# Mutating a nanobody against a YraN family protein

The target is a YraN family protein from Actinomycetaceae.

Target sequence: MSVNITTDTTQKIGRNGEAAAARFLEQRGYAIVAANWRNGRDGEIDLIATIDDLIVFVEVKTRRRIGAHGALEAVSPLKLARMQRVALAWLAHAGELSARYRFDVIGVHVAPGLEPAFAWLQDVAQ

Starting nanobody, numbered sequentially along the chain: QVQLQESGGGLVQAGGSLRLSCAASGSISSISSMGWYRQAPGKQREFVAISPGSRPIYAGSVKGRFTISRDNAKNTVYLQMNSLEPEDTAVYYCNVRNAVDEYWGQGTQVTVSA

Predicted complex (target, then binder):
């Protein structure tokens, strides 16, 4: 019997990172209204949160090592375009196409035995 | 563990009203949002209304007819459904979410007859 530790560890780290980002936002007054929301084949949004009347669509990037690639980077233009399509579908479904909204990226650094560290890029769609 | 108790479903004629309730109990460290989803036969579950504690969010198809409210002291969410239409016929599910967990009720049937 063999165990695929690498695949399970990667999925667990990713889910731990998304949960950590959600707690990070809640501690700052955001409410999480959806996670891993999918629109067919366009993909998914990792977190959808609100603060006051602002809707925030969040991409979560989880990293194991601080310094492996330096600072947190914004999403690529291709990834941003996919995120925008999924977000518009959610806004249409919610009847919120006229709402104020924003796209954020939260980087979560995880290491064994340590509390997560966070980097937060707000409003990355310009 | 968290338990969700839904009530208030039933049969009503078109144009009528119903009020759904859902009380959350158990070991709840915090609640980020409470809401209602529905599923009609042969369709995917869709959100109806979400209360994040601030301004509620409604599906476009129910905006203006349905009102969500919360009683945070009782961890209870309500859905007032007015001007009901046959297309509102579905099983309505209570949803409670915090940062790490999502909980669902077992559902309550709402049937709107023409």
């Amino acid at each position: 019997m063999s165990v695929n530790i690498t695949t399970d560890t990667t999925q667990k780290i990713g889910r731990n990172g998304e949960a950590a980002a959600a707690r990070f936002l809640e501690q700052r007054g955001y409410a999480i209204v959806a996670a891993n929301w999918r629109n067919g084949r366009d993909g998914e949004i990792d977190l959808i949160a609100t603060i006051d009347d602002l809707i925030v669509f969040v991409e979560v990037k989880t990293r194991r090592r601080i310094g492996a690639h330096g600072a947190l980077e914004a999403v690529s233009p291709l990834k941003l375009a996919r995120m925008q399509r999924v977000a518009l579908a959610w806004l249409a479904h919610a009847g919120e196409l006229s709402a104020r909204y924003r796209f954020d990226v939260i980087g979560v650094h995880v290491a064994p035995g340590l509390e997560p560290a966070f980097a937060w890029l707000q409003d990355v769609a310009q | 563990q968290v338990q969700l108790q839904e009530s208030g479903g039933g049969l009503v004629q078109a144009g009528g009203s119903l009020r759904l309730s859902c009380a959350a109990s158990g070991s709840i460290s915090s609640i980020s949002s409470m809401g209602w989803y529905r599923q009609a036969p042969g369709k995917q579950r869709e959100f109806v209304a979400i209360s994040p504690g601030s301004r509620p969010i409604y599906a476009g198809s129910v905006k203006g007819r349905f009102t969500i409210s919360r009683d945070n002291a009782k961890n209870t969410v309500y859905l007032q459904m007015n001007s009901l239409e046959p297309e509102d016929t579905a099983v309505y599910y209570c949803n409670v979410r915090n940062a790490v967990d999502e909980y669902w009720g077992q559902g309550t049937q709402v049937t709107v007859s023409a």

Every structure and binding outcome here is computed rather than measured.

## CDR2 and the target strand around V33

How does a mutant with P to W at position 52 and A to M at position 59 compare with the starting binder, our first template? Binder P52 rests on target V33, and A59 grazes target H93 and A94.

Result: Its predicted affinity falls far short. No reliable complex emerges, so contacts cannot show which mutation is responsible.

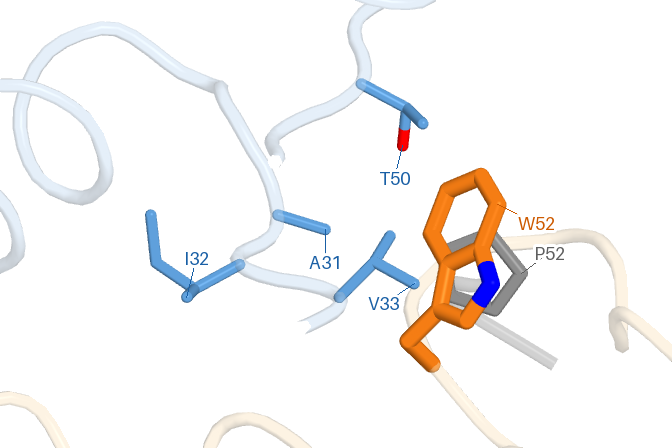
P to W at position 52 beside target A31, I32, V33 and T50, with the old side chain gray, the new one orange and target residues blue. These views use one predicted model apiece and draw its polar contacts as dashes; the text follows the consensus of the predictions, so the two can differ.

Would P to A at position 52 and Y to I at position 58 make binding worse or better? Binder P52 lies against target V33, while Y58 skims target A94, G95 and E96.

Result: Better, by prediction, and this mutant becomes the template. Both new side chains touch the target only lightly. The binder shifts, and its R55 gains hydrogen bonds to the backbone of target D52 and D53, although its K63 loses a salt bridge to target E96. The benefit may come from this repositioning.

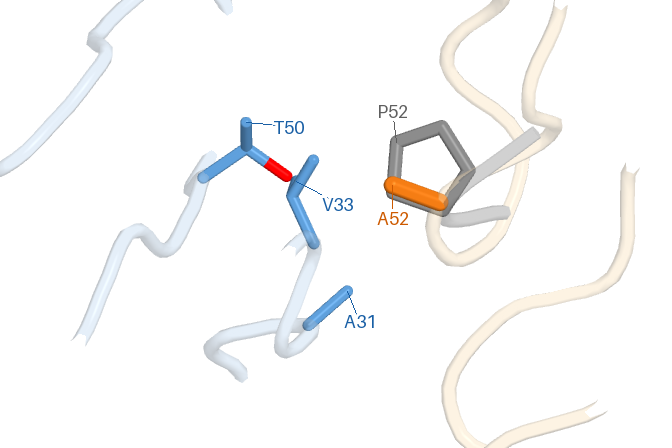
P to A at position 52 near target A31, V33 and T50, with the old binder overlaid on the new pose.

## The binder loops along the target helix and strand

Would A to H at position 52 and A to N at position 99 help or hurt? Binder A52 brushes target A31, V33 and T50. Binder A99 sits against target helix residues A22, R23 and E26, with its backbone hydrogen-bonded to E26.

Result: They hurt predicted binding greatly, leaving no dependable pose. Either alanine may occupy a site that is sensitive to side-chain shape.

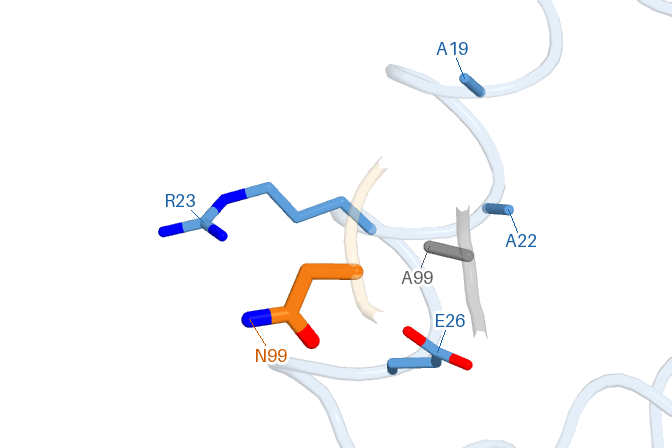
A to N at position 99 beside target A19, A22, R23 and E26.

Does the binder lose affinity with R to I at position 97 and V to I at position 100? Its R97 lies on target I32 and A34, and its V100 on target R23.

Result: Yes, much predicted affinity is lost. In a shifted pose, binder I97 keeps only target A34, and I100 moves to target R15, E18 and A19. Binder D101 gains a salt bridge to target R15, but S32 and R55 each lose a hydrogen bond to the target backbone, which may outweigh it.

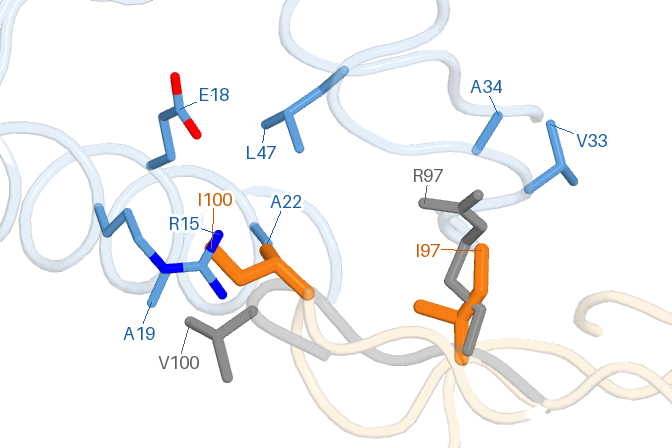
V to I at position 100 and R to I at position 97 near target R15, E18, A19 and A34, with the old binder overlaid on the new pose.

How does predicted affinity change with A to S at position 52, R to P at position 55 and N to A at position 98? Binder A52 grazes the target around V33, and N98 grazes target E26. Binder R55 bonds to the backbone of target D52 and D53, leans on D53 and I55, and forms a salt bridge with E96.

Result: It falls steeply, and the binder cannot be placed reliably. Proline has neither arginine's charge nor its hydrogen-bond donors, a plausible cause that this triple mutant does not isolate.

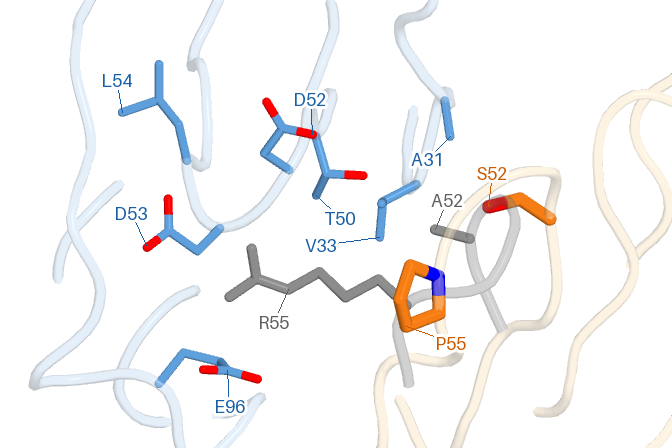
R to P at position 55 and A to S at position 52 near target V33, D52, D53 and E96.

Are N to G at position 98 and D to Y at position 101 deleterious? Binder N98 just reaches target E26, and D101 has no lasting target contact.

Result: Yes, they are predicted to be deleterious. Binder G98 still skims target E26, Y101 brushes target I13, and S32 gains packing on target I32. These contacts do not explain the decline.

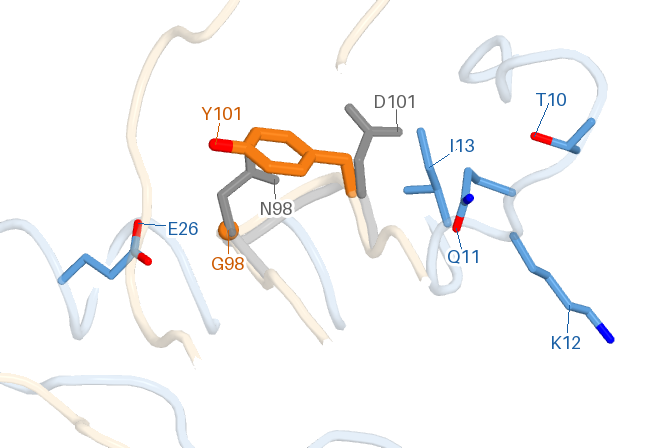
D to Y at position 101 and N to G at position 98 with target K12, I13 and E26.

## CDR1, CDR2 and CDR3 around target I32 and V33

How does a mutant with S to F at position 33 and I to V at position 50 compare with the template? Binder S33 hydrogen-bonds to the backbone of target I32, and I50 lightly touches target V33.

Result: It falls far short in predicted affinity, with no trustworthy pose. Phenylalanine replaces a small hydroxyl-bearing side chain with a bulky ring, which probably suits the target's exposed backbone poorly.

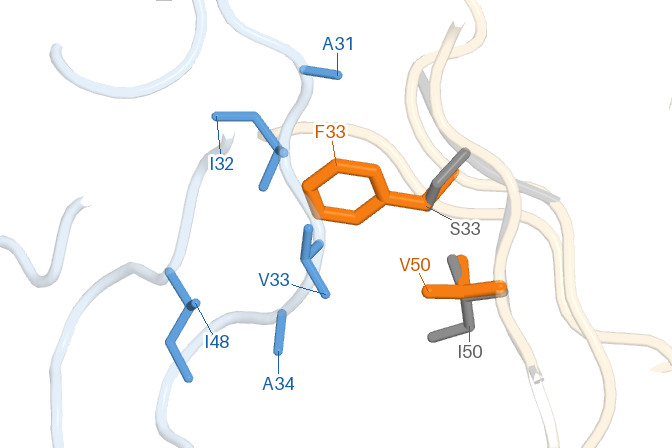
S to F at position 33 and I to V at position 50 near target I32 and V33, with the mutant overlaid on the template's pose.

Would S to R at position 32, I to Q at position 50 and A to G at position 59 make binding worse or better? Binder S32 hydrogen-bonds to target E26 and the I32 backbone. Binder I50 skims target V33, and A59 skims target H93 to G95.

Result: Far worse, by prediction, and the pose is uncertain. Arginine may be too long to reproduce serine's close hydrogen bonds, though the other mutations could contribute.

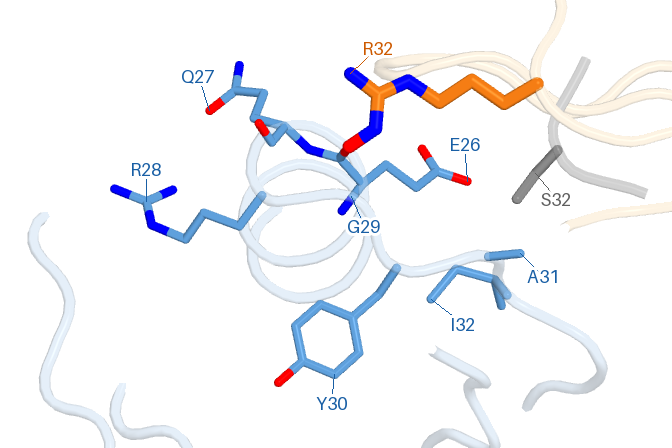
S to R at position 32 beside target E26, Y30, A31 and I32.

Would A to L at position 52 and N to L at position 98 help or hurt? Binder A52 makes faint contact with target A31, V33 and T50, as N98 does with target E26.

Result: They hurt modelled binding severely, and no convincing complex forms. A light contact, it seems, need not mean there is room for a larger hydrophobic group.

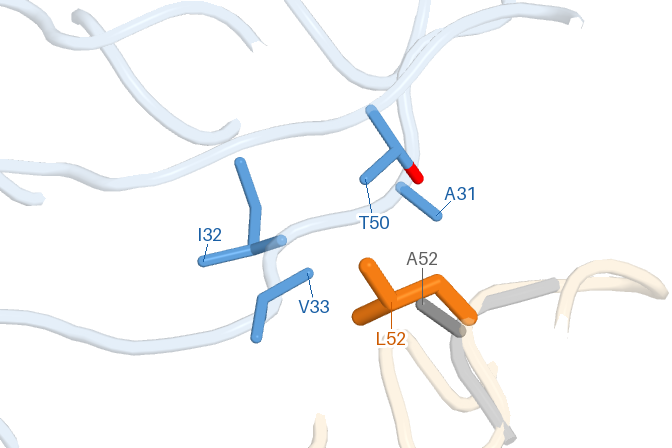
A to L at position 52 near target A31, V33 and T50, with the mutant overlaid on the template's pose.

Is affinity lost with I to V at position 57 and N to L at position 98? Binder I57 nestles against target V33, W90 and A94, while N98 grazes target E26.

Result: Yes, the predicted loss is large, with no reliable pose. Valine may cover this hydrophobic patch less well, but L98 is shared with the previous mutant and could account for both losses.

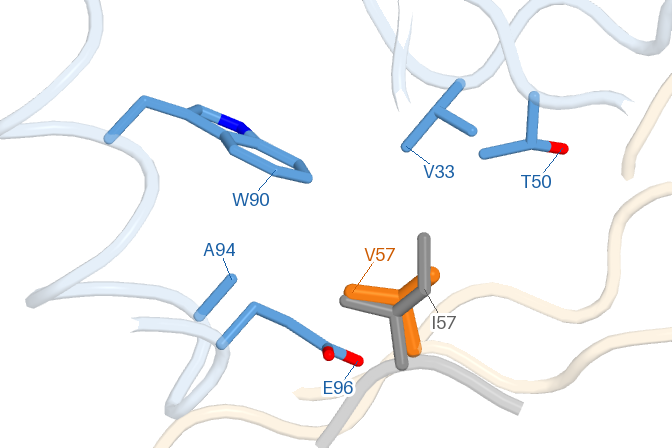
I to V at position 57 beside target V33, W90 and A94.

## CDR3, the target's N-terminal loop and the adjoining helix

What happens to predicted affinity with P to T at position 56, D to E at position 101 and E to V at position 102? Binder P56 brushes target E96, and neither D101 nor E102 touches the target consistently.

Result: It rises, and this mutant becomes the template. Binder T56, E101 and V102 lightly touch target E96, I13 and T9, respectively. In the framework, binder E46 and F47 gain packing on target H93 and W90, while R55 loses its bond to target D52. The benefit may be indirect and cannot be assigned to one mutation.

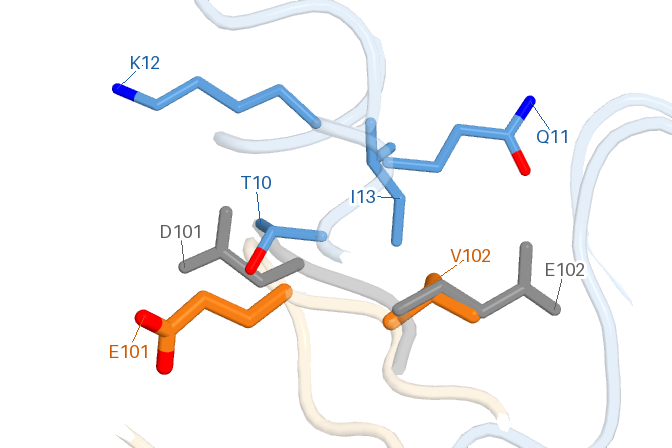
E to V at position 102 and D to E at position 101 beside target T10, Q11, K12 and I13.

Are N to K at position 98 and A to R at position 99 deleterious? Binder N98 skims target E26, and A99 fits against target A22, R23 and E26.

Result: Yes, strongly so in the prediction, which finds no dependable pose. Arginine may not fit where alanine meets the helix, and the added positive charge could repel target R23.

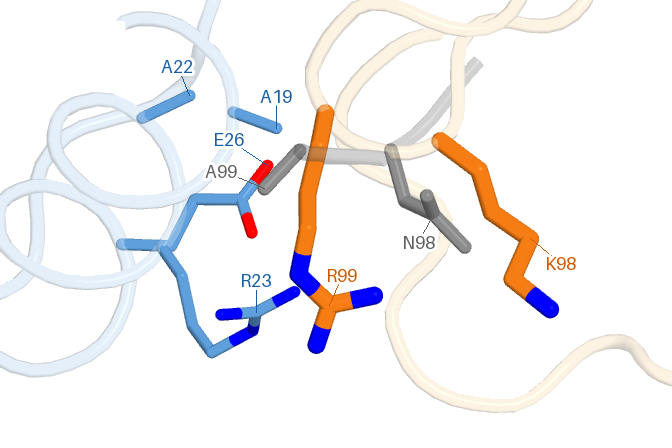
A to R at position 99 and N to K at position 98 near target A22, R23 and E26.

How does a mutant with I to N at position 31, A to G at position 52 and A to V at position 99 compare with the template? Binder I31 has no stable target contact, A52 grazes the target around V33, and A99 lies on the target helix.

Result: Its predicted affinity is far lower, and its placement is unresolved. Even valine may be too large at position 99, although every replacement there comes with other mutations.

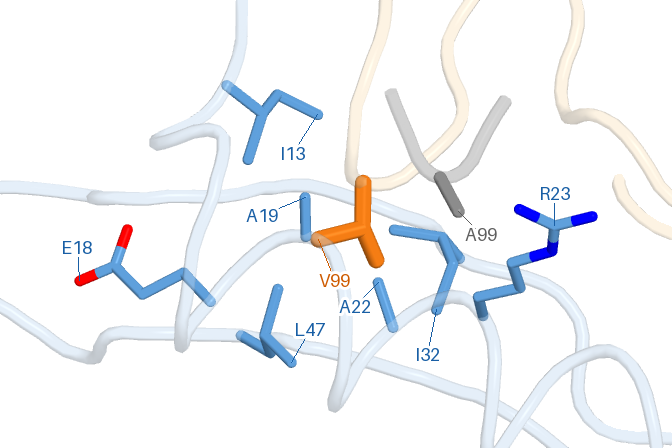
A to V at position 99 near target A19, A22 and R23, with the mutant overlaid on the template's pose.

## The target strand at I32 and A34, and its surroundings

Would G to S at position 53, R to N at position 97 and Y to F at position 103 make binding worse or better? Binder G53 brushes target A31, R97 rests on target I32 and A34, and Y103 brushes target T9.

Result: Much worse, as computed, with no credible pose. Asparagine probably cannot reproduce arginine's long reach across the strand, though its effect is not isolated.

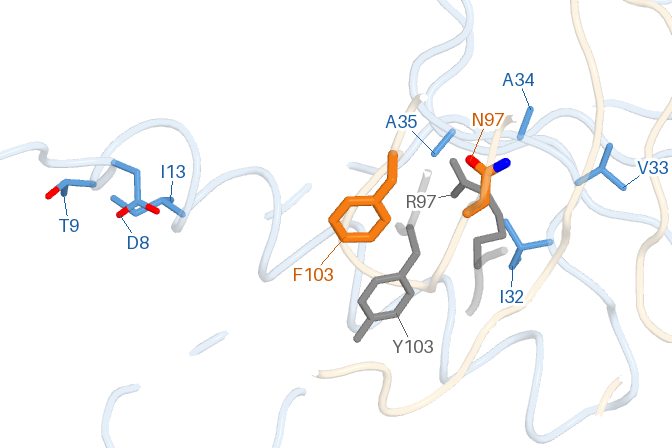
R to N at position 97 and Y to F at position 103 with target T9, I32 and A34.

Would I to M at position 57 and R to L at position 97 help or hurt? Binder I57 presses against target V33 and W90, and R97 against target I32 and A34.

Result: They hurt predicted binding. The pose shifts, putting binder M57 on target W90 and E96, and L97 on target A34 and A35. Despite new contacts for binder R55 and V100, both S32 and S33 lose their bonds to the target I32 backbone. As with the earlier isoleucine mutant, removing R97 may disturb the alignment on this strand.

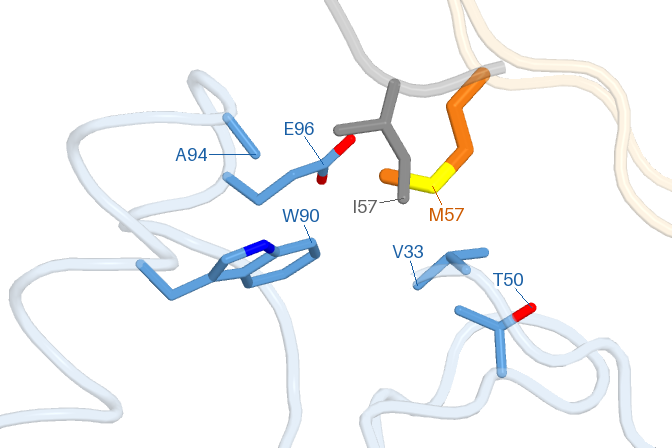
I to M at position 57 beside target V33, W90 and E96.

Does the binder lose affinity with S to P at position 30 and S to A at position 32? Its S30 just reaches target E26, while its S32 hydrogen-bonds to target E26 and the I32 backbone.

Result: Yes, predicted affinity is lost. Neither new residue holds a target contact. Binder I31 settles on target G29, Y30 and A31, but binder E46, F47 and I50 lose packing. The missing hydroxyl at position 32 is a likely contributor.

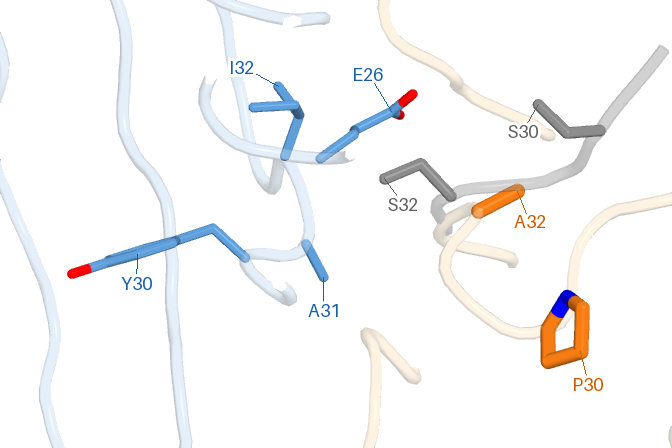
S to A at position 32 and S to P at position 30 near target E26, Y30, A31 and I32.

How does predicted affinity respond to S to T at position 32 and R to F at position 97? Binder S32 bonds to target E26 and I32, and R97 lies across target I32 and A34.

Result: It drops sharply, and no reliable complex is found. Threonine keeps a hydroxyl, so its extra methyl group, the replacement of arginine, or both may be responsible.

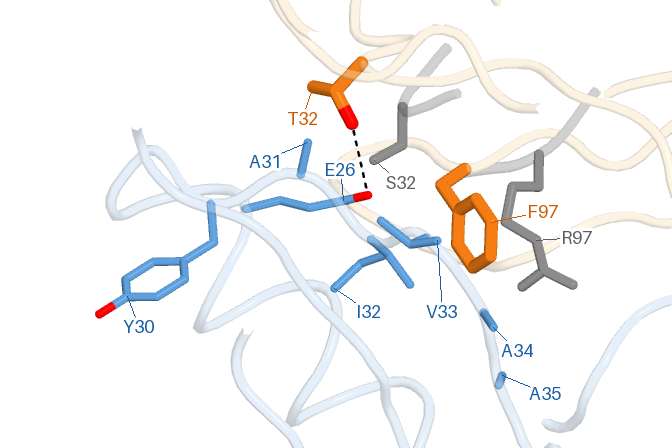
R to F at position 97 and S to T at position 32 near target E26, I32 and A34.

## CDR3 beside target T9, I13 and A19

Are V to E at position 100 and Y to W at position 103 deleterious? Binder V100 lightly touches target I13 and A19, and Y103 grazes target T9.

Result: No, they are predicted to be advantageous, and both are kept. Binder E100 packs against target R23 and forms a salt bridge with it, while its backbone hydrogen-bonds to that of target I13. Binder W103 rests on target T10, and R55 loses its packing on target D53. Charge pairing and the broader ring may both contribute.

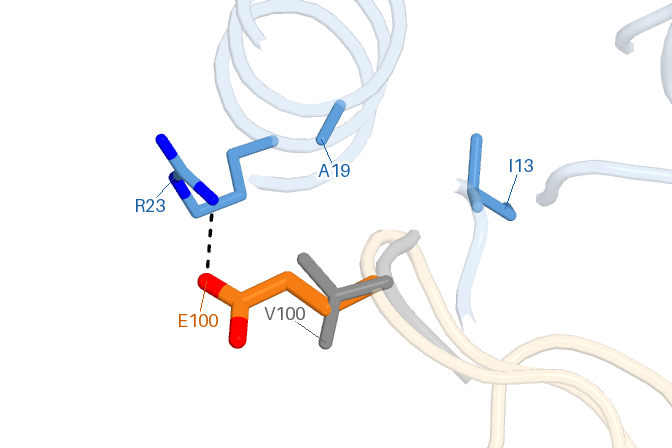
V to E at position 100 beside target I13, A19 and R23.

## The whole interface

This last mutant is the best design overall, with a confidently modelled interface and far better predicted binding than the start. It carries P to A at position 52, P to T at 56, Y to I at 58, V to E at 100, D to E at 101, E to V at 102 and Y to W at 103.

Final sequence: QVQLQESGGGLVQAGGSLRLSCAASGSISSISSMGWYRQAPGKQREFVAISAGSRTIIAGSVKGRFTISRDNAKNTVYLQMNSLEPEDTAVYYCNVRNAEEVWWGQGTQVTVSA

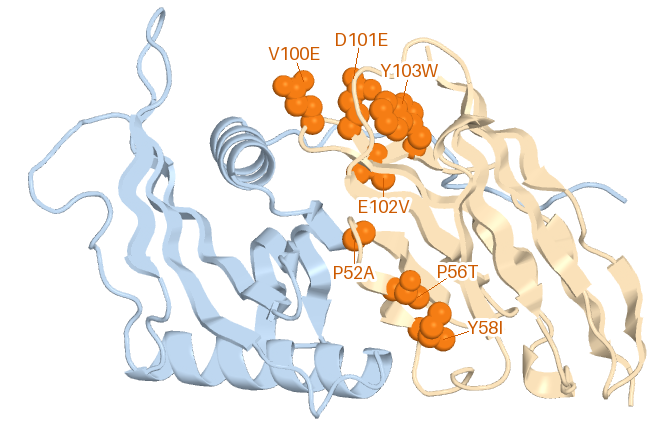
The final complex, with the target pale blue, the binder pale orange and side chains that differ from the start as orange spheres.

What does this target want from a binder? The predictions favor small hydrogen-bonding serines at binder positions 32 and 33 against the target I32 backbone, a long arginine at 97 across that strand, and a compact alanine at 99 against the helix. They favor hydrophobic binder F47, I50 and I57 over target V33, W90 and A94, with binder R55 pairing with target E96.

In CDR3, the favored design sets acidic E100 and E101 against target R23 and K12. Binder V102 pairs backbones with target Q11 and rests on target I13, and aromatic W103 covers target T10.

The predictions argue against replacing binder S32, S33, R55, I57, R97, N98 or A99. At position 52 they favor alanine, since mutants with glycine or serine fare as poorly as those with bulky residues. All mutations come in combinations, so each of these single-position preferences remains an inference.